Q: The target is a MORN repeat-containing protein from Marseilleviridae: MASLKLLCASKVSEKTGISELDEYVSRLSDFVQRGEDGIFDGIFVRYNVLVRFLFGWRYFEYRDERFFLDSEDNLCGPYKEMCGDVVLLQSFYRNGELDGPEIIRCSSGVKKRQTFWVNGKKHGIETEWFNDGSLSSKTEYVNGVQHGEFTIYSVSLEKKNQVVAVLLFENGEIVGKKGQ

The starting nanobody is: QVQLQESGGGLVQAGGSLRLSCTTSGFTFSLPWGSWFRQAPGEEREFVGEIIWNRGRTRYADSVKGRFTISRDNAKNTFYLQMNSLKTEDTAVYYCARDEPVEEDGVYTLTPDPWGQGTQVTVSS

Predicted complex (target, then binder):
């Protein structure tokens, strides 16, 4: 606890050209965007005083939610909603908009959905899972619109993760399907 | 100074509906922290629900889920509690509140302050 204040004082003296810290934050964001289960929001929370000093981000704990607000009261950085020890929802914000990965879990901790966001719009692959952790679907989005492949997986326990169909979308409309 | 005023309460039969309004002054909702609480006689105030974030996310007590809906109109500085399928157990004075940030040791939380004056809802069988 005292080491956190000492770390802040050290970083103040090094604050000229804070590009190294910004680069570190950018690398954390990039790591989370790769869709890994690792959560790096812990480093923002662990150093929340430094984050507030350098960026003006205030750290909030409210009910089951943990989040940051910038000086204009916009959501920024990591967000999570808890149920006991389980992270039910985790996401990233930039200037009040979803920007980065979003993961939603069952109360058991199993992923239900992973979505990627750019400036408040879905962009990339949205993945959904059945309660047993097997794949249910993958949906491609471009700038908030379904575009590309929509992959449907088997509901059968014997055929877990087996692709049943791949539909092709352009600008939100079905334009075909792969194979037969 | 922030001021809150509830309206829309009254007497209604079980199974009926009411819509409560909370009008606020003295601030602009960019990230509105609005909540509804209720208090039956002899009871402590009970959380009913809240609307948070610029995306309008809502959260409700289990006792009212699926029956109550919170919404807001930022142009009118107003947020609402739509109450459907009312039960006699819903009889209470209903309060709206703005949640204000409070900081302790570098960590902020939200406290419901200020409060409105309250509006009575009575559900008859």
């Amino acid at each position: 606890m005292a080491s956190l204040k000492l770390l802040c004082a050290s970083k103040v003296s090094e604050k000229t050209g804070i590009s190294e810290l910004d680069e570190y934050v950018s690398r954390l964001s990039d790591f989370v965007q790769r869709g890994e289960d690792g959560i790096f929001d812990g480093i923002f929370v662990r150093y929340n005083v430094l984050v507030r000093f350098l960026f003006g981000w205030r750290y909030f704990e409210y009910r089951d939610e943990r989040f940051f607000l910038d000086s204009e009261d916009n959501l920024c950085g990591p967000y999570k909603e808890m149920c006991g020890d389980v992270v039910l929802l985790q996401s990233f914000y930039r200037n009040g908009e979803l920007d980065g990965p979003e993961i939603i879990r069952c109360s058991s901790g199993v992923k239900k959905r992973q979505t990627f966001w750019v400036n408040g719009k879905k962009h990339g692959i949205e993945t959904e899972w059945f309660n047993d952790g097997s794949l249910s679907s993958k949906t491609e989005y471009v700038n908030g619109v379904q575009h590309g492949e929509f992959t449907i997986y088997s509901v059968s326990l014997e055929k877990k993760n087996q692709v049943v169909a791949v539909l092709l979308f352009e600008n939100g409309e079905i334009v075909g399907k792969k194979g037969q | 100074q922030v001021q809150l005023q509830e309206s829309g309460g009254g007497l209604v039969q079980a199974g009926g509906s009411l819509r409560l309004s909370c009008t606020t002054s003295g601030f602009t909702f960019s990230l509105p922290w609005g909540s509804w609480f209720r208090q039956a006689p002899g009871e402590e105030r009970e959380f009913v629900g809240e609307i948070i974030w610029n995306r309008g996310r809502t959260r409700y007590a289990d006792s009212v889920k699926g029956r109550f809906t919170i919404s807001r109109d930022n142009a009118k500085n107003t947020f609402y509690l739509q109450m459907n399928s009312l039960k006699t157990e819903d009889t209470a004075v209903y309060y709206c509140a703005r949640d204000e940030p409070v900081e302790e040791d570098g960590v902020y939380t939200l406290t419901p302050d200020p409060w409105g004056q309250g509006t009575q809802v009575t559900v008859s069988s």

A: All structures and binding effects discussed here are computed, not measured.

Q: What comes of mutating the binder from D to L at position 99, Y to W at position 108 and L to Y at position 110?

A: Together they are expected to help, and this design becomes the incumbent. In CDR3, L99 rests against target Y62, which aspartate only grazed. W108 loses a hydrogen bond to target R52 but keeps the backbone pairing with Y59 and E61. Y110 covers target F60 and Y62, as leucine did. More hydrophobic surface may suit this aromatic strand.

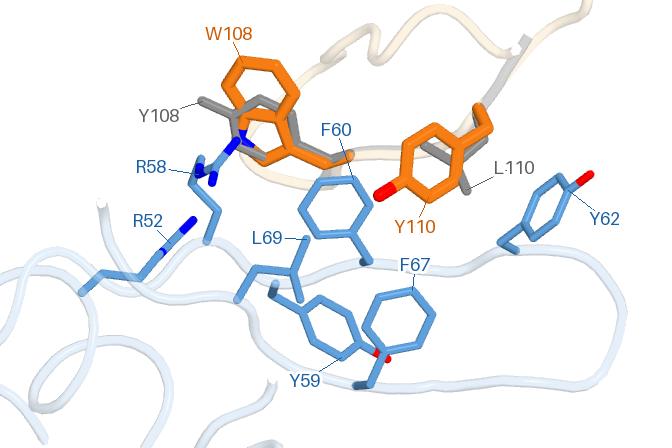
Y to W at position 108 and L to Y at position 110 near target F60 and Y62, with old side chains gray, new ones orange and target residues blue. Only one of the repeated predictions is pictured each time, with dashes for its possible hydrogen bonds; a bond that most other predictions lack is treated as absent in the text.

Q: What about E to W at position 50, N to K at position 54 and R to F at position 55?

A: The modelled interaction holds level, so the incumbent stays. The pose shifts, and in CDR2, W50 trades polar bonds with target Y62 and R63 for packing against Y62, E65 and F67. K54 bonds to the target backbone at E72 instead of D73, and F55 meets target N74 and L75. Gains may offset losses.

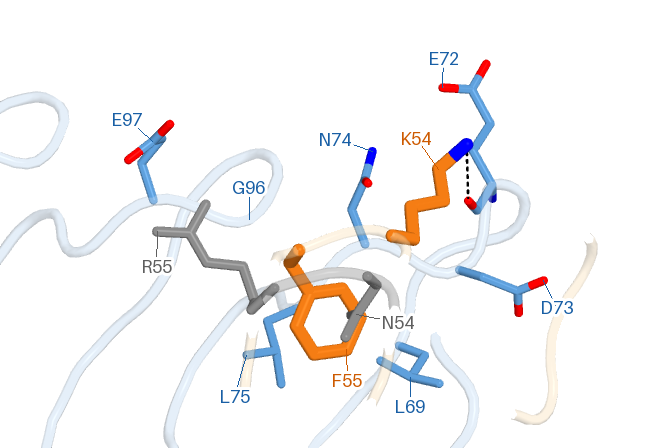
R to F at position 55 and N to K at position 54, near target E72 through L75.

Q: And S to A at position 30, R to K at position 57 and V to K at position 107?

A: Little change is expected, and none is kept. K107 adds a salt bridge to target E61, K57 pairs with target E81 instead of E65 and Y79, and A30 loses a faint contact with target D73.

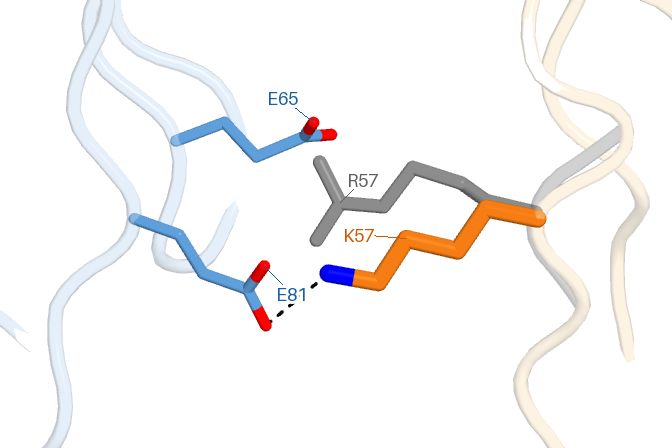
R to K at position 57 near target E65 and E81, with the old binder overlaid on the new pose.

Q: How about L to K at position 31 and N to V at position 54?

A: The modelled interaction gets stronger, and both carry forward. K31, in CDR1, still lies against target D73. V54 exchanges a hydrogen bond to that residue's backbone for contact with target L69 and L75, plausibly a good hydrophobic match. Binder R55 also gains a hydrogen bond to target Y93.

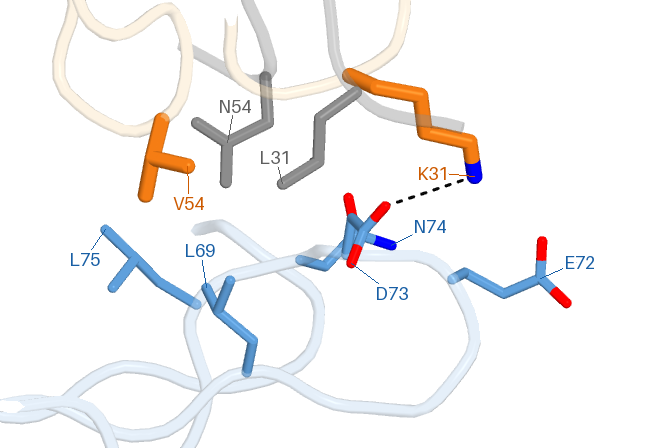
N to V at position 54 and L to K at position 31, near target L69, D73 and L75.

Q: What of W to D at position 33, I to L at position 52 and G to N at position 106?

A: These are expected to help and join the incumbent. Where glycine hardly reached the target, N106 hydrogen-bonds to its helical residues N48 and R52 and touches V49. Position 52 stays against target Y62, and position 33 has no stable contact either way. N106 is a plausible cause, though not isolated.

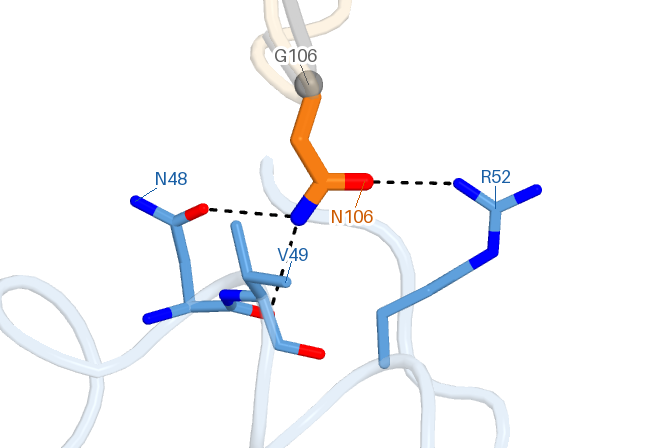
G to N at position 106, near target N48, V49 and R52.

Q: And V to G at position 54, T to Q at position 109 and Y to H at position 110?

A: They are expected to hurt badly and are dropped. G54 gives up most packing with target F67 and L75, Q109 loses the bond to target E61's backbone, and H110 leaves target F60. In the shifted pose, binder E50 also loses target Y62.

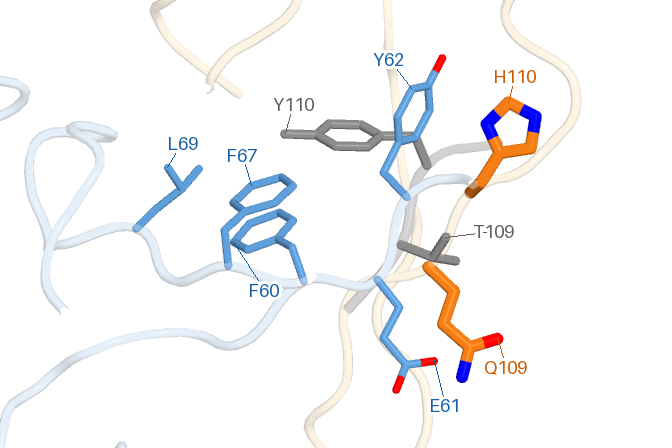
Y to H at position 110 and T to Q at position 109, near target F60, E61 and Y62.

Q: What about R to E at position 57, R to K at position 59 and Y to H at position 110?

A: The modelled interaction gets much weaker, so the incumbent stays. The arginines bridged to target D64, E65 and E81. With the pose shifted, K59 pairs only with target E81, which probably repels E57, and H110 again misses target F60.

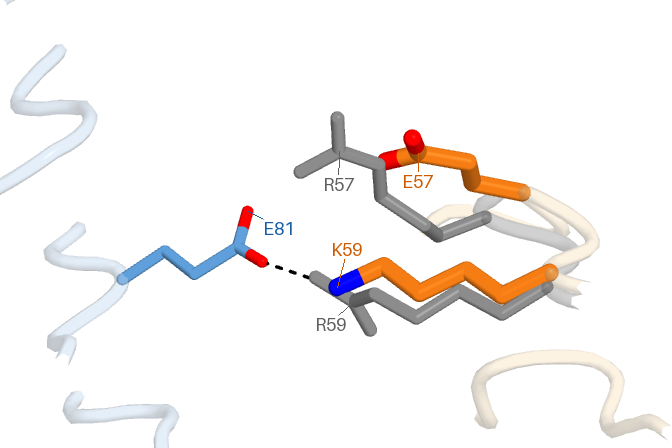
R to K at position 59 and R to E at position 57 near target E81, with the old binder overlaid on the new pose.

Q: How do E to Y at position 50, V to I at position 107 and Y to V at position 110 fare?

A: This set is expected to hurt greatly and is discarded. The binder moves, and Y50 bonds to target E65 but forfeits the Y62 hydrogen bond and R63 salt bridge. The small V110 loses target F60, while I107 keeps valine's contacts.

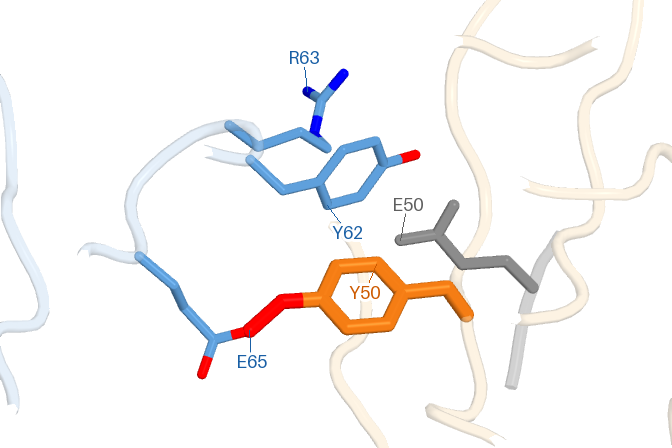
E to Y at position 50, near target Y62, R63 and E65.

Q: And V to I at position 54, R to I at position 55 and L to F at position 99?

A: A much weaker modelled interaction leaves the incumbent in place. I54 moves to target L69, while I55 takes over target F67 and L75 without arginine's bond to Y93. F99 meets target Y62, but binder R59 loses its salt bridges. Packing apparently fails to repay the polar losses.

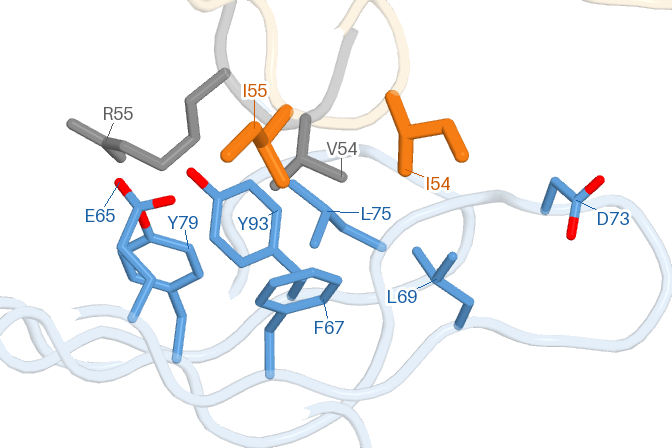
R to I at position 55 and V to I at position 54, near target F67, L69, L75 and Y93.

Q: What of V to F at position 54, L to H at position 99 and D to G at position 113?

A: They are expected to hurt and are not kept. F54 retains target F67 and L75, H99 still only brushes target Y62, and position 113 stays unengaged. The contacts do not explain the decline.

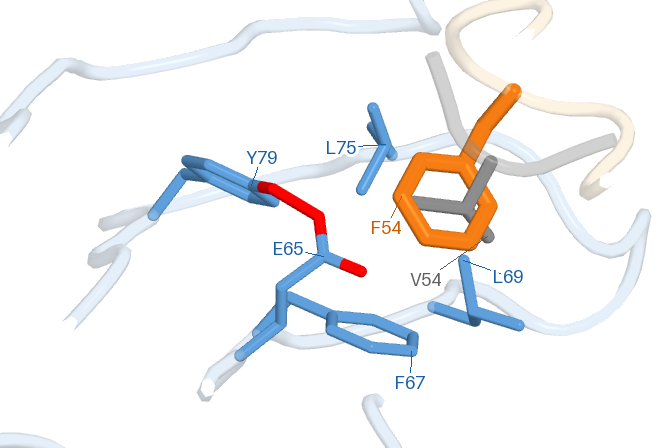
V to F at position 54, near target F67 and L75.

Q: How about L to K at position 52, V to H at position 107 and Y to M at position 110?

A: The modelled interaction gets weaker, and the incumbent stands. H107 and M110 keep the same partners. K52 swaps packing against target Y62 for a salt bridge to E65, and binder E50 also loses Y62, which may be the cost.

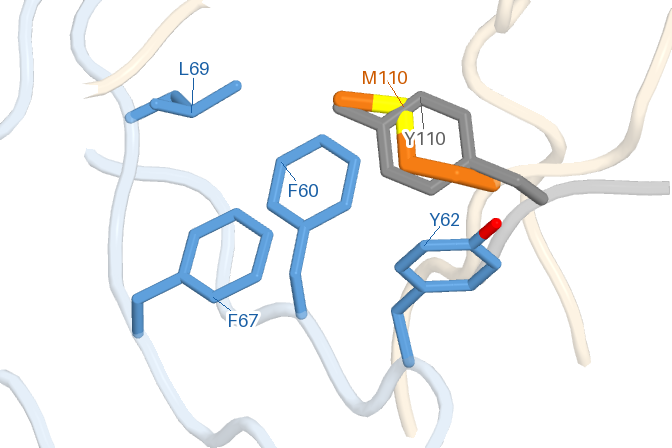
Y to M at position 110, near target F60 and Y62.

Q: And K to Y at position 31 with R to I at position 57?

A: No real difference is expected, so neither is adopted. Y31 loses a hydrogen bond to target N74, and I57 loses salt bridges to target E65 and E81, suggesting these links are dispensable.

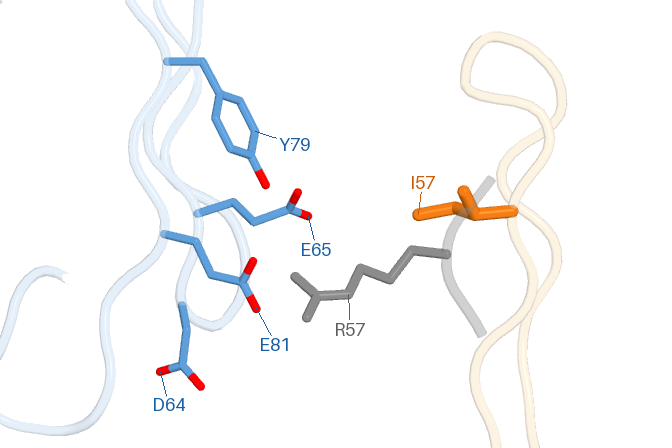
R to I at position 57, near target E65 and E81.

Q: What follows from E to Y at position 50 and Y to L at position 110?

A: The modelled interaction weakens sharply, and both are dropped. Y50 again trades its polar bonds with target Y62 and R63 for one with E65, and binder L52 and V54 lose some packing. L110 still touches target F60 and Y62, but either mutation could be responsible.

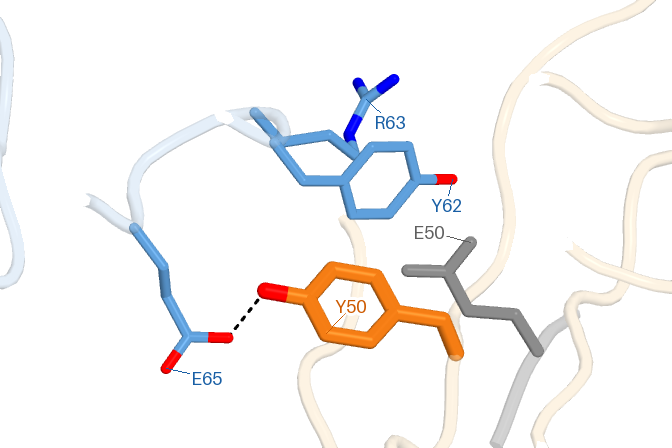
E to Y at position 50, beside target Y62, R63 and E65.

Q: What about F to N at position 29, E to D at position 50 and R to S at position 57?

A: The prediction is essentially unchanged, as is the incumbent. D50 keeps the hydrogen bond to target Y62 without the R63 salt bridge, hinting that the bridge is optional. S57 loses its target contacts, and position 29 has none to lose.

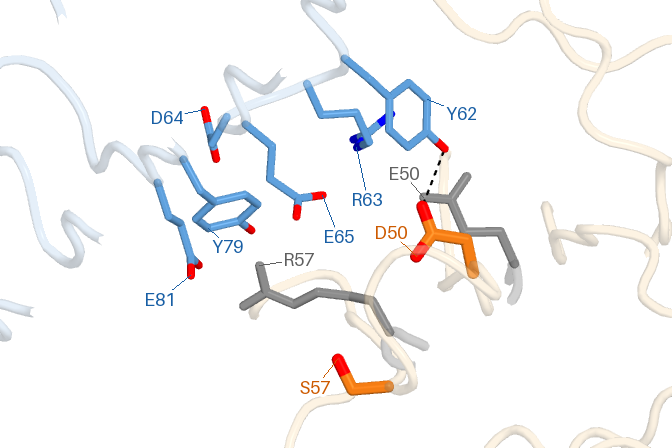
E to D at position 50 and R to S at position 57, near target Y62, R63, E65 and E81.

Q: And F to Y at position 29 with R to K at position 57?

A: The pair is expected to be neutral and is not kept. Y29 finds no lasting partner, while K57 preserves the positive charge and the bridge to target E81 but merely touches E65.

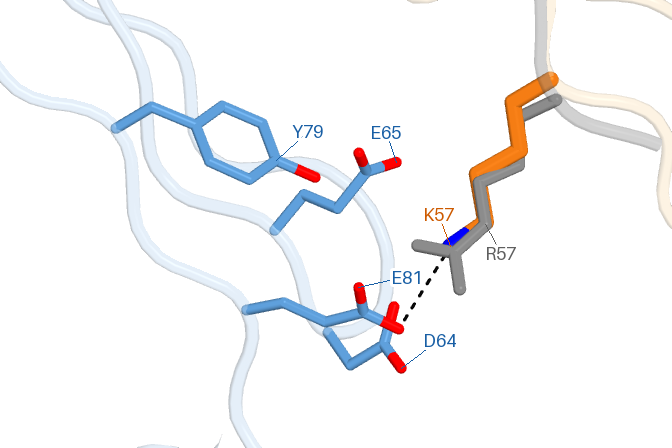
R to K at position 57, near target E65 and E81.

Q: How about L to T at position 99, N to S at position 106 and Y to K at position 110?

A: They are expected to hurt severely and are discarded. No reliable binding arrangement emerges, so the new contacts are unknown. Disturbing both N106's bonds to the target helix and Y110's aromatic packing may be too much.

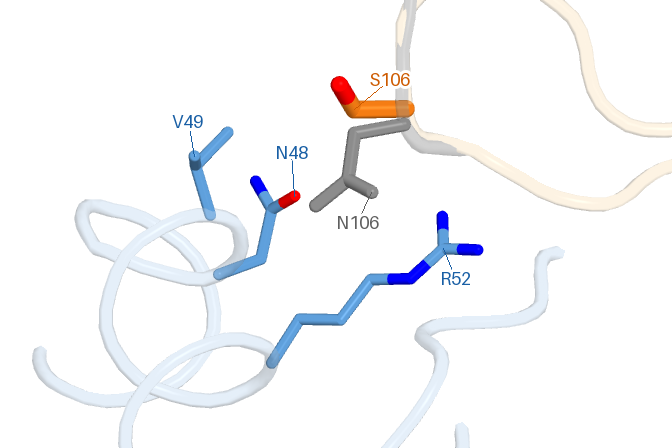
N to S at position 106, with target N48, V49 and R52.

Q: And R to Y at position 57, V to T at position 107 and W to Q at position 108?

A: The modelled interaction gets far weaker, and the incumbent remains. The binder's placement is too uncertain to read contacts. V107 and W108 lay along the target strand from R58 to E61, where polar replacements may pack poorly.

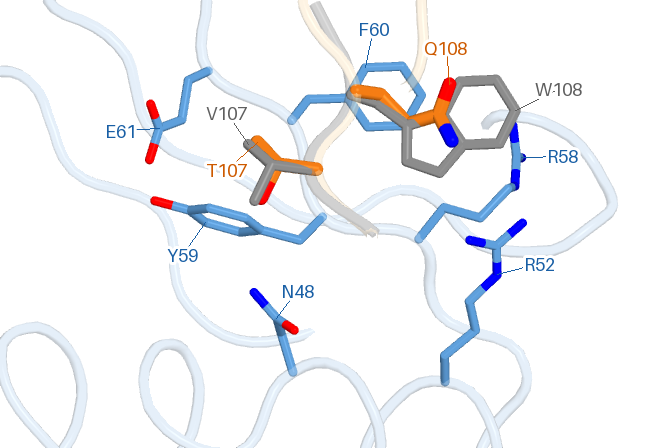
W to Q at position 108 and V to T at position 107, with target R58 through E61.

Q: Which design comes out best overall?

A: The one carrying K31, D33, L52, V54, L99, N106, W108 and Y110. Its interface is confidently predicted, and its modelled interaction is much stronger than the starting one.

Its sequence is: QVQLQESGGGLVQAGGSLRLSCTTSGFTFSKPDGSWFRQAPGEEREFVGEILWVRGRTRYADSVKGRFTISRDNAKNTFYLQMNSLKTEDTAVYYCARLEPVEEDNVWTYTPDPWGQGTQVTVSS

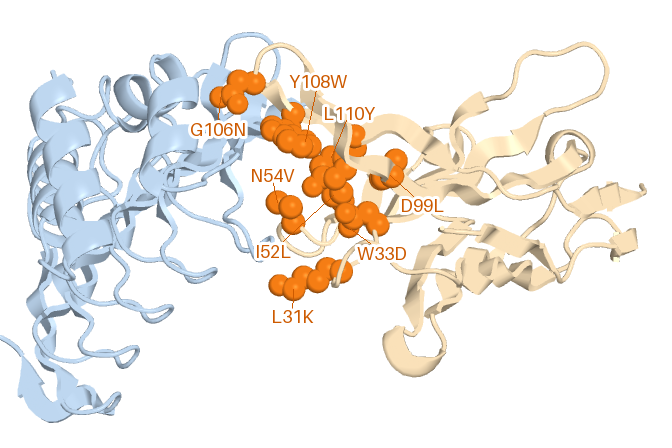
The final complex, with the target pale blue, the binder pale orange and mutated side chains as orange spheres.

Q: What does this target want from a binder?

A: The predictions favor a CDR3 paired with the target strand from R58 to Y62, with aromatics at positions 108 and 110, T109 bonding to the target backbone and N106 reaching the target helix. In CDR2, they favor an acid at position 50 and an aliphatic residue at 52 against target Y62, a compact hydrophobe at 54 against target F67 and L75, and arginines at 55 and 59 facing target Y93 and the acidic D64 and E65, respectively. Positions 29, 31 and 57 look tolerant.

They disfavor replacing Y110, making position 108 smaller and polar, putting tyrosine at 50 or placing an acid near target E81. Because the mutations come in groups, each single-position preference remains an inference.